Designing a nanobody against a RES domain-containing protein

The target was a RES domain-containing protein from Opitutae, possibly a single domain of it. Its site combined a helical surface, both acidic and hydrophobic, with neighboring loops.

Target sequence: MNFRLDYNRSAFAIFEVTFFGGLTPTWREESGFPAIYATEQEAQIEIAEMLILQLGQFIAGEREFDDAQSISDFILPVKVWSDGSIETERGRRFGAEPW

Starting nanobody: QVQLQESGGGLVQAGGSLRLSCVASGRDANTNNIVWFRQAPGKERKFVAAIIYNVIAYAESVKGRFTISRDNAKNTVHLQMNSLKPEDTAVYYCHSLSLPDRITYWGKGTQVTVSS

Co-folded model of the target and the binder:
């Protein structure tokens, strides 16, 4: 039997501020839902992986240096709903990438 | 779409060795960045080793015993695990990040059990 009994549970997600000052999850799973991390350290490792990948792309001639070393991502605690959506402490909810 | 598949897990006595593989397949699949994590029963998933382009990193607990390597011809990353200890018992997952779309990928995991 494979069903989700996920009630409101705590996790972490990675966000950035958009051009217009909005909040958006930075990484998503194939389903389109935000990527979720059980611990803050797991999320920090994800950010580190991204930075290393971006710098590798710079070395390969695929990305500009200033862009490759820039990071605007930050980690927030979230509640996770049974449908896979997440909710910040301020009540902002994010589901699968809409539209 | 990228799919990651781990293999090579099993039961081994302490002091033994196993070689795990993570195969990347699907459209635009590559092994530019593969990270191994492991999760012991009842515990949080923890970092083991990474190979991202030519940068290699290991968790302190596995340094000197585990070696990560890439076989580009087969779109595969290997984790050679030597001098295995009971505390290495876990499900091992490979993980990748895709840019510019910012999608995370996880394999389904392979069980490693080290008996004393």

Numbering runs sequentially along each chain, not by an antibody scheme. All structures and effects described here were computed, and none was verified by measurement.

At the start, the binder's CDR1, CDR2 and part of its framework lay along the target helix bearing Glu46, Glu49 and Leu53. CDR3 reached from there to the target loop around Trp27, pairing with the backbone of Arg28. This design was the initial running best, and all substitutions were made in the binder.

The first candidate combined His95Asp, Leu97Ser and Ile103Tyr, and was predicted to bind far more weakly than the running best. No reliable pose emerged. His95 had hydrogen-bonded to target Glu46 and Glu49, which an aspartate would probably repel. Leu97 had touched target Trp27 and Met50, and Ile103 target Glu29 and Glu30, so any of the changes could have contributed.

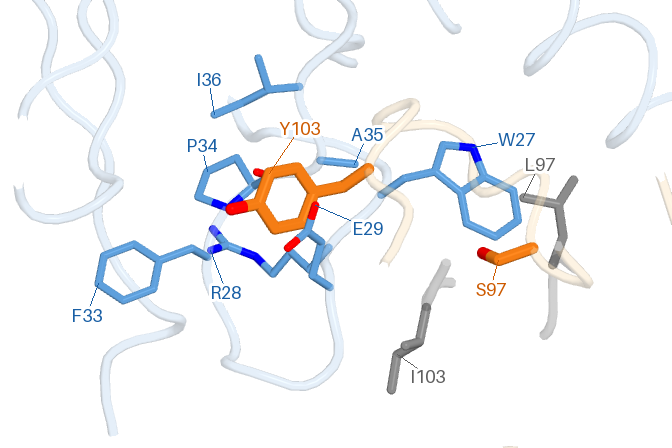
Leu97Ser and Ile103Tyr laid onto the earlier pose near target Trp27, Arg28 and Glu29, with old side chains gray, new ones orange and target residues blue. Only one of the repeated predictions is pictured each time, with dashes for its possible hydrogen bonds; the text goes by what most predictions agree on, which may be fewer bonds.

In silico, Val35Thr, Val55Arg and His95Tyr together lowered affinity sharply. The model could not place this candidate with confidence. The binder's valines had rested against target Glu49 and Ile52, respectively, and both became more polar, while tyrosine may have been too long to reproduce the histidine's hydrogen bonds.

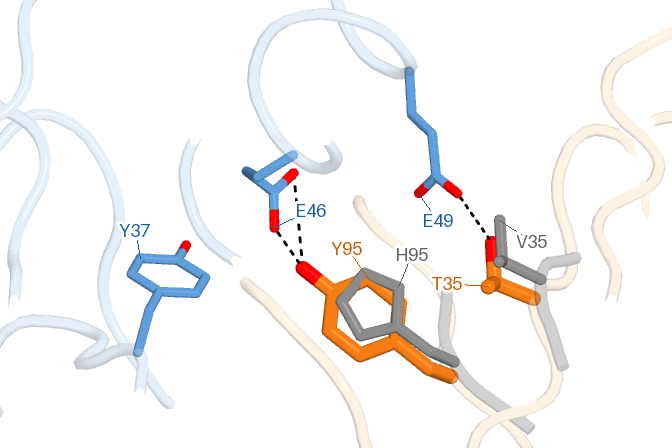
His95Tyr and Val35Thr with target Tyr37, Glu46 and Glu49.

For Leu99Trp, Arg102Ile and Ile103Glu, the model returned severely impaired binding. The pose was again uncertain. Leu99 had lain against target Trp27 and Leu53, and Arg102 had formed salt bridges with target Glu16 and Asp73. Removing a positive charge and adding a negative one beside target Glu29 and Glu30 plausibly suited this acidic surface poorly.

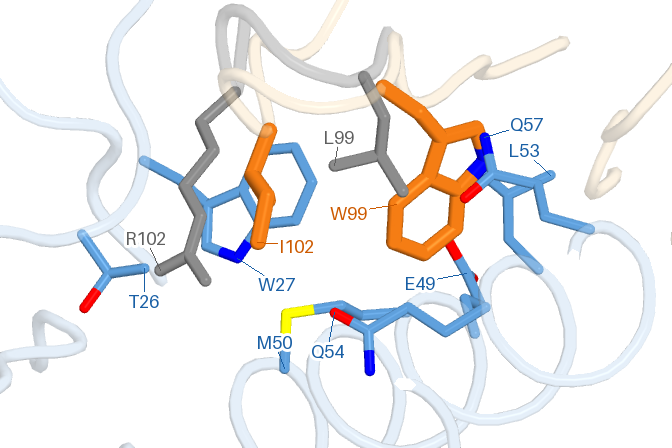
Arg102Ile and Leu99Trp laid onto the earlier pose near target Trp27, Met50 and Leu53.

Relative to the running best, Asn33Tyr, Leu97Ala and Arg102Tyr made a much poorer predicted binder. Without a dependable pose, the cause stayed open. A ring replaced the small asparagine beside target Leu53, alanine removed most of the side chain facing target Trp27 and Met50, and the arginine's charge was lost.

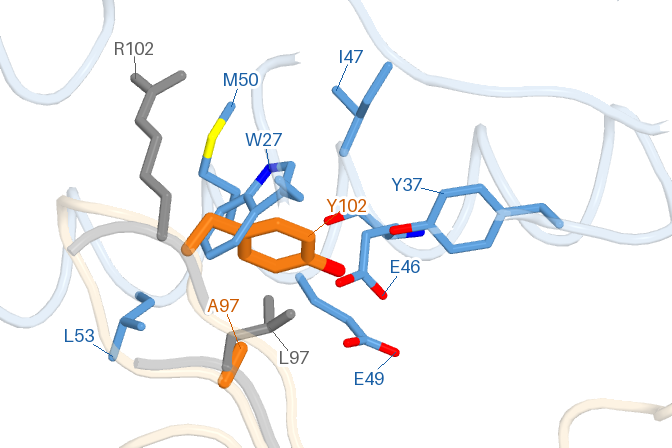
Arg102Tyr and Leu97Ala laid onto the earlier pose near target Trp27, Glu46 and Met50.

Arg102Lys alone left predicted binding basically as it was. Lysine kept the salt bridge to target Glu16, the contact with Trp27 and the backbone bond to Arg28, but let go of Asp73 and Thr26. Those last contacts seemed dispensable. The starting design remained the running best.

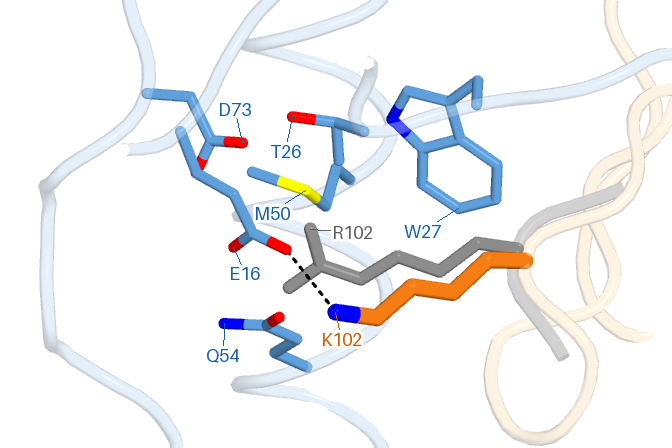
Arg102Lys with target Glu16, Trp27 and Asp73.

The computed effect of Asp101Thr, Arg102Lys and Thr104Ile on binding was favorable. Thr101 brushed target Thr26, which the aspartate had not steadily reached, and Lys102 bridged to both target Glu16 and Asp73. Ile104 kept the backbone bond to target Arg28 and traded Trp27 for Glu29 and Ala35, while binder Leu97 gained a backbone hydrogen bond with target Glu49. Added hydrophobic packing or the removal of a negative charge could have helped, but this candidate did not separate them. All three substitutions were carried forward.

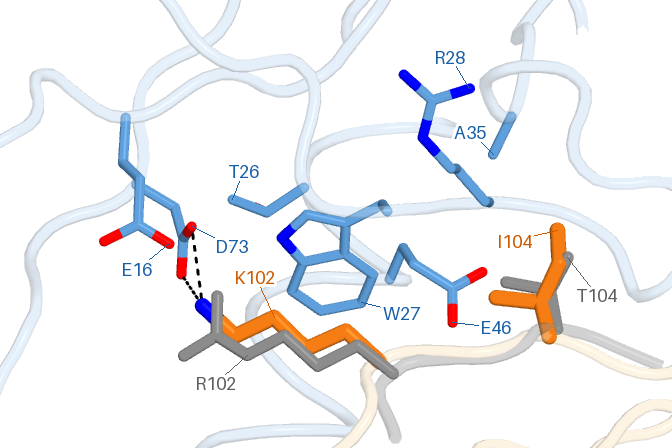
Arg102Lys and Thr104Ile with target Glu16, Arg28, Ala35 and Asp73.

A candidate with Leu99Asp, Ile103Leu and Ile104Met was expected to bind far more weakly than the new running best. It had no trustworthy pose. Aspartate put a charge where Leu99 had met hydrophobic target Met50 and Leu53, a plausible liability, though the reshaped side chains facing the target's Glu29 and Glu30 could also have mattered.

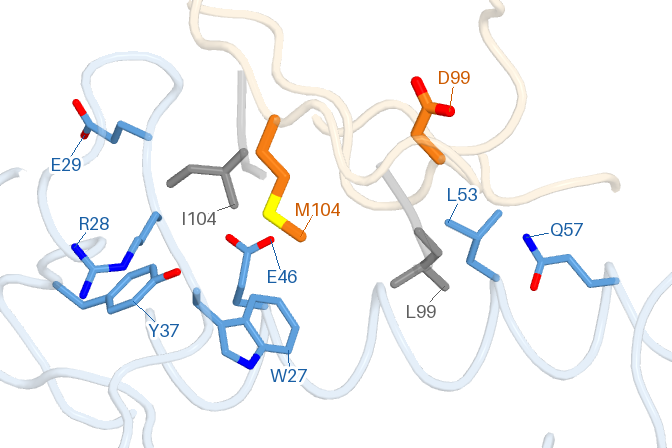
Ile104Met and Leu99Asp laid onto the earlier pose near target Trp27, Glu29 and Leu53.

In silico, Asn33Gln lowered affinity. In the running best, Asn33 hydrogen-bonded to target Glu49 and leaned on target Leu53. Glutamine kept the bond but lost the packing, and contacts shifted in CDR3. The same amide on a longer arm apparently fitted less well.

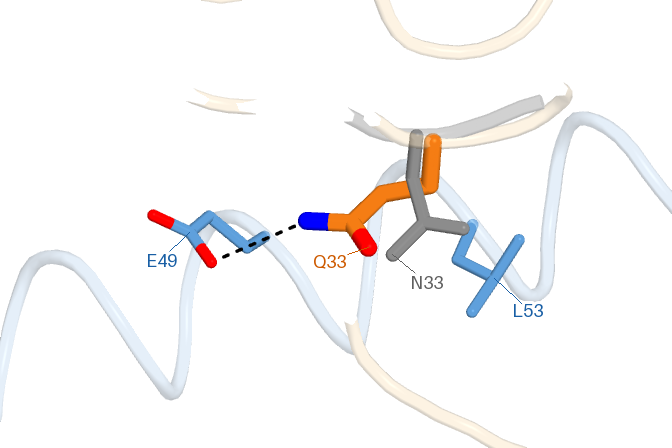
Asn33Gln with target Glu49 and Leu53.

The prediction for Ile52Phe was greatly impaired binding. Phenylalanine touched the same target residues, Glu49, Ile52 and Leu53, but binder Asn33 and Leu97 lost their hydrogen bonds with Glu49, and binder Val55 left the target's Ile52. The ring probably displaced its neighbors.

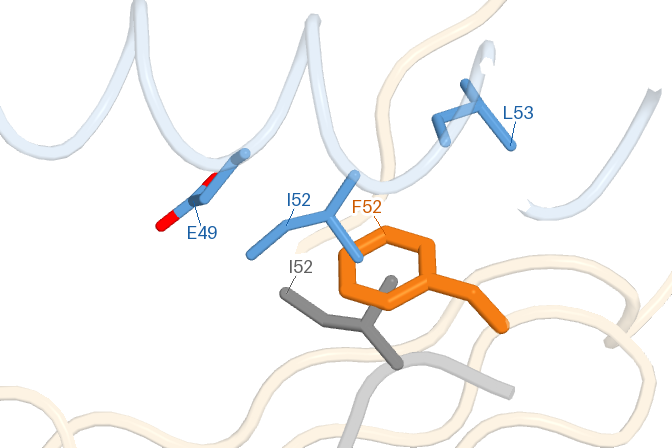
Ile52Phe with target Glu49, Ile52 and Leu53.

Asn32Ser, Leu97Trp and Ile104Leu together made a poorer predicted binder than the running best. Position 32 only grazed target Leu53 either way, and Leu104 traded target Glu29 for Trp27. Trp97 reached target Leu53 but lost the backbone bond to Glu49. Binder Asn33 also lost its bond to that glutamate, and binder Arg45 its salt bridge to target Glu42, suggesting a shift along the helix.

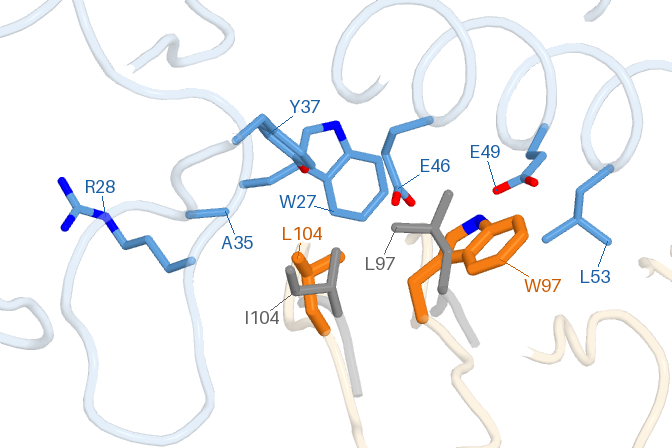
Ile104Leu and Leu97Trp with target Trp27, Ala35, Glu49 and Leu53.

What Leu97Tyr did, in the model, was reduce binding steeply. Tyrosine extended to target Leu53 and hydrogen-bonded to the backbone of target Glu49 and Met50. However, binder Asn33 lost Glu49, and binder Lys102 and Ile104 lost target Glu16 and Glu29, respectively. The ring's new contacts seemed to come at the expense of the surrounding fit.

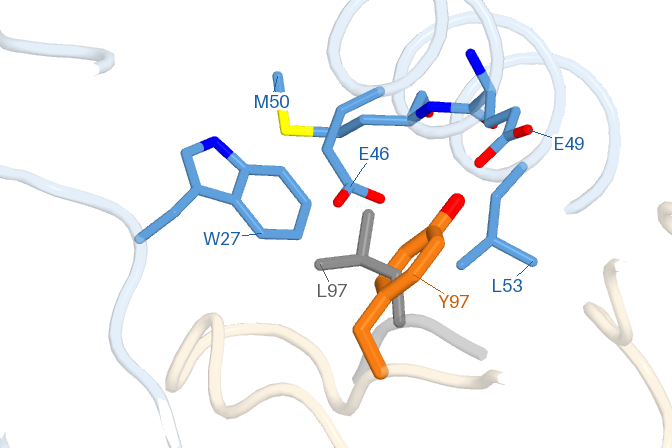
Leu97Tyr with target Trp27, Glu49, Met50 and Leu53.

The predicted effect of His95Val, Lys102Thr and Ile103Gly on binding was highly detrimental. No settled pose was found. Valine could not hydrogen-bond to target Glu46 and Glu49, threonine had no charge for target Glu16 and Asp73, and glycine left no side chain against target Glu30. Their separate costs were unknown.

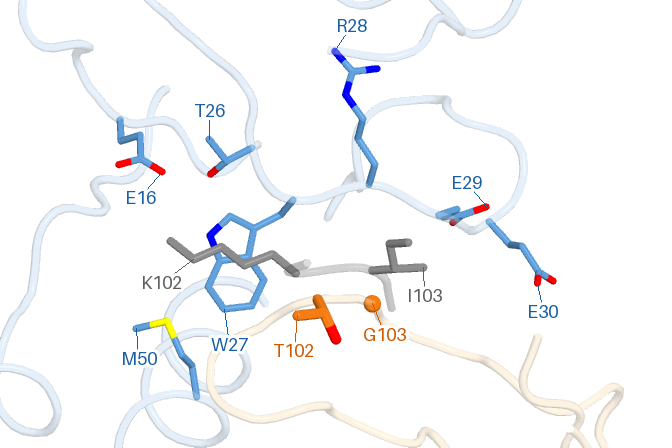
Lys102Thr and Ile103Gly laid onto the earlier pose near target Glu16, Trp27 and Glu30.

The Ile104Ser candidate would presumably bind much more weakly than the running best. Serine preserved the backbone bond to target Arg28 but no longer touched Glu29 or Ala35. Backbone pairing alone was apparently insufficient without a larger nonpolar side chain.

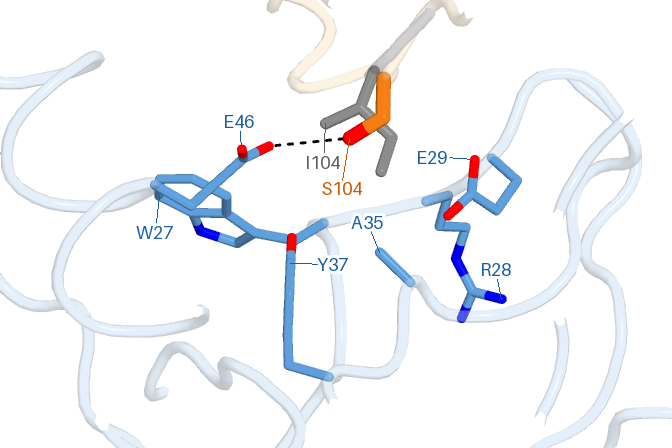
Ile104Ser with target Arg28, Glu29 and Ala35.

In silico, Ile52His lowered affinity greatly. Like phenylalanine, histidine still met target Glu49, Ile52 and Leu53, while binder Asn33 and Leu97 lost their bonds with Glu49. That a polar and a nonpolar ring behaved alike pointed to shape as the likely problem.

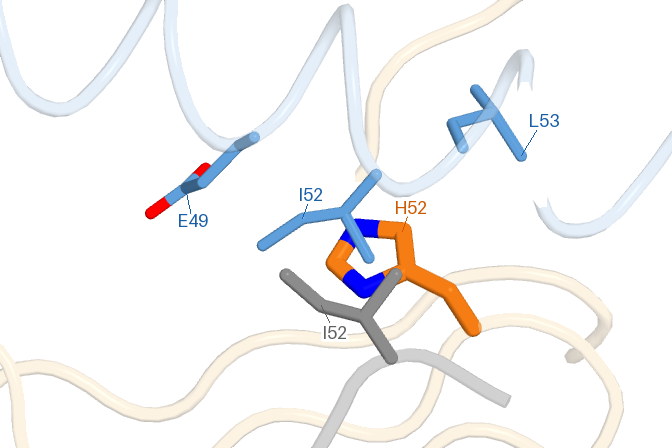
Ile52His with target Glu49, Ile52 and Leu53.

For Ser98Asn, the model returned improved binding. Serine had made no steady contact, and asparagine only skimmed target Trp27. Binder Asn33 gained packing against target Glu49, and Leu97 against Glu46 and Glu49, while Lys102 lost its salt bridges. The direct contact hardly explained the gain, which may have come from a reshaped CDR3. This candidate became the running best.

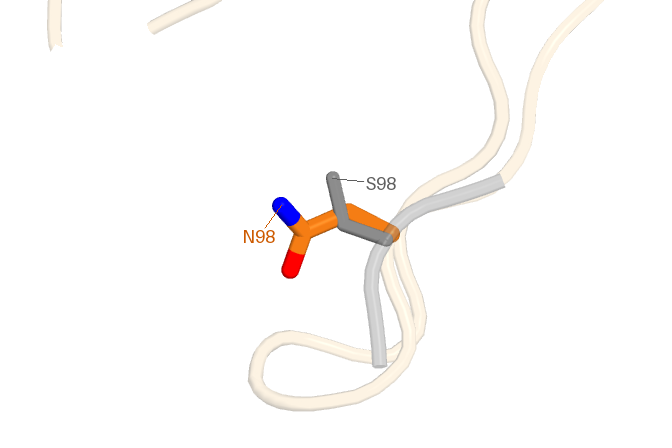
Ser98Asn, with no target residue close enough to be drawn.

Relative to that design, Leu97Trp alone made a far poorer predicted binder. Tryptophan gained target Leu53 but lost Glu46 and the backbone bond to Glu49. Binder Asn33 came away from target Glu49, and binder Phe37 from target Ile45. As with tyrosine, excess bulk was the probable cause.

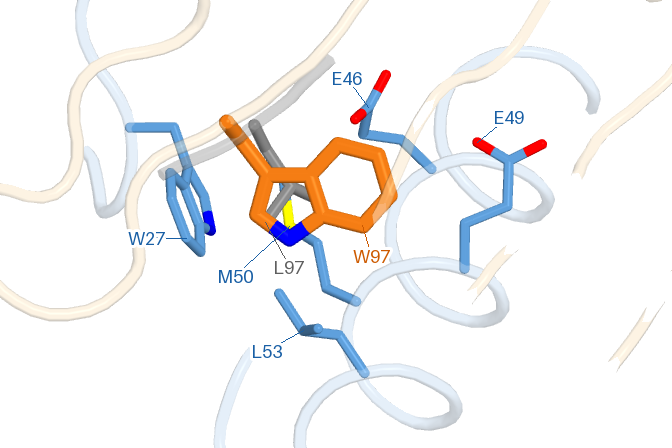
Leu97Trp with target Trp27, Glu46, Glu49 and Leu53.

Tyr105Val cut predicted binding sharply. Tyrosine had lain against target Glu30, whereas valine held no lasting contact. Binder Phe37 and Glu44 also lost target Ile45 and Thr39, respectively, so the ring may have helped to seat the framework.

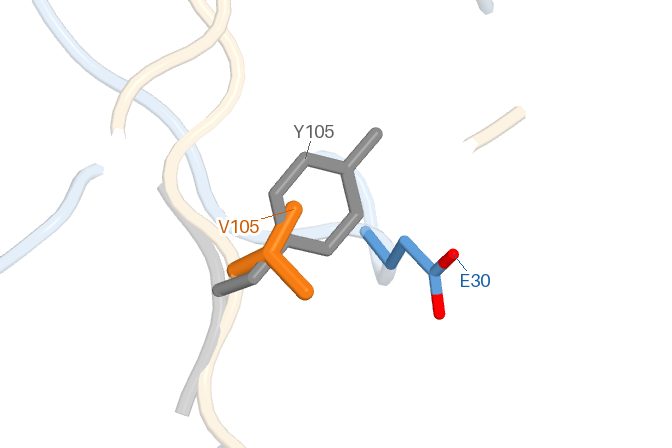
Tyr105Val with target Glu30.

The computed effect of Ile104Thr, a return to the starting residue, was strongly detrimental. Isoleucine by then touched target Trp27, Glu29 and Ala35, and threonine kept only Trp27 and the backbone bond to Arg28. Together with the serine result, this suggested that isoleucine had contributed to the earlier three-substitution gain.

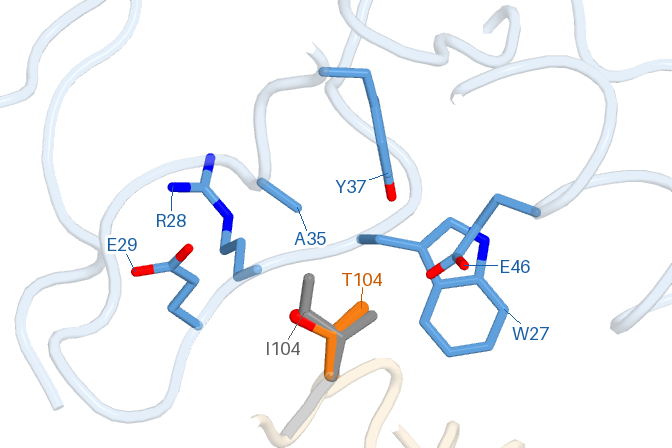
Ile104Thr with target Trp27, Arg28, Glu29 and Ala35.

The best design overall carried Ser98Asn, Asp101Thr, Arg102Lys and Thr104Ile. It had a confidently modelled interface and was predicted to bind far better than the start.

Final nanobody: QVQLQESGGGLVQAGGSLRLSCVASGRDANTNNIVWFRQAPGKERKFVAAIIYNVIAYAESVKGRFTISRDNAKNTVHLQMNSLKPEDTAVYYCHSLNLPTKIIYWGKGTQVTVSS

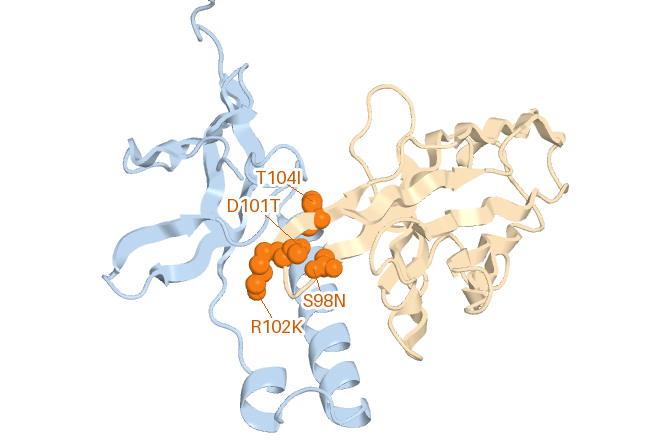
The whole final complex, with the target pale blue, the binder pale orange and the side chains that differ from the start as orange spheres.

Along the target helix, the predictions favored aliphatic side chains at binder positions 52 and 97, with isoleucine against target Ile52 and Leu53 and leucine against target Trp27 and Met50. They favored a short amide at 33, bonded to target Glu49. His95, facing target Glu46 and Glu49, and Leu99, facing target Met50 and Leu53, also looked worth keeping, although neither was changed alone.

At the target loop, the predictions favored backbone pairing with Arg28, supported by isoleucine at binder position 104 and tyrosine at 105. Asparagine was preferred to serine at 98, and either lysine or arginine served at 102, without a need for steady salt bridges. They argued against rings at 52 or 97, a longer amide at 33, small polar residues at 104 and valine at 105, and, less certainly, against adding negative charge opposite this acidic site.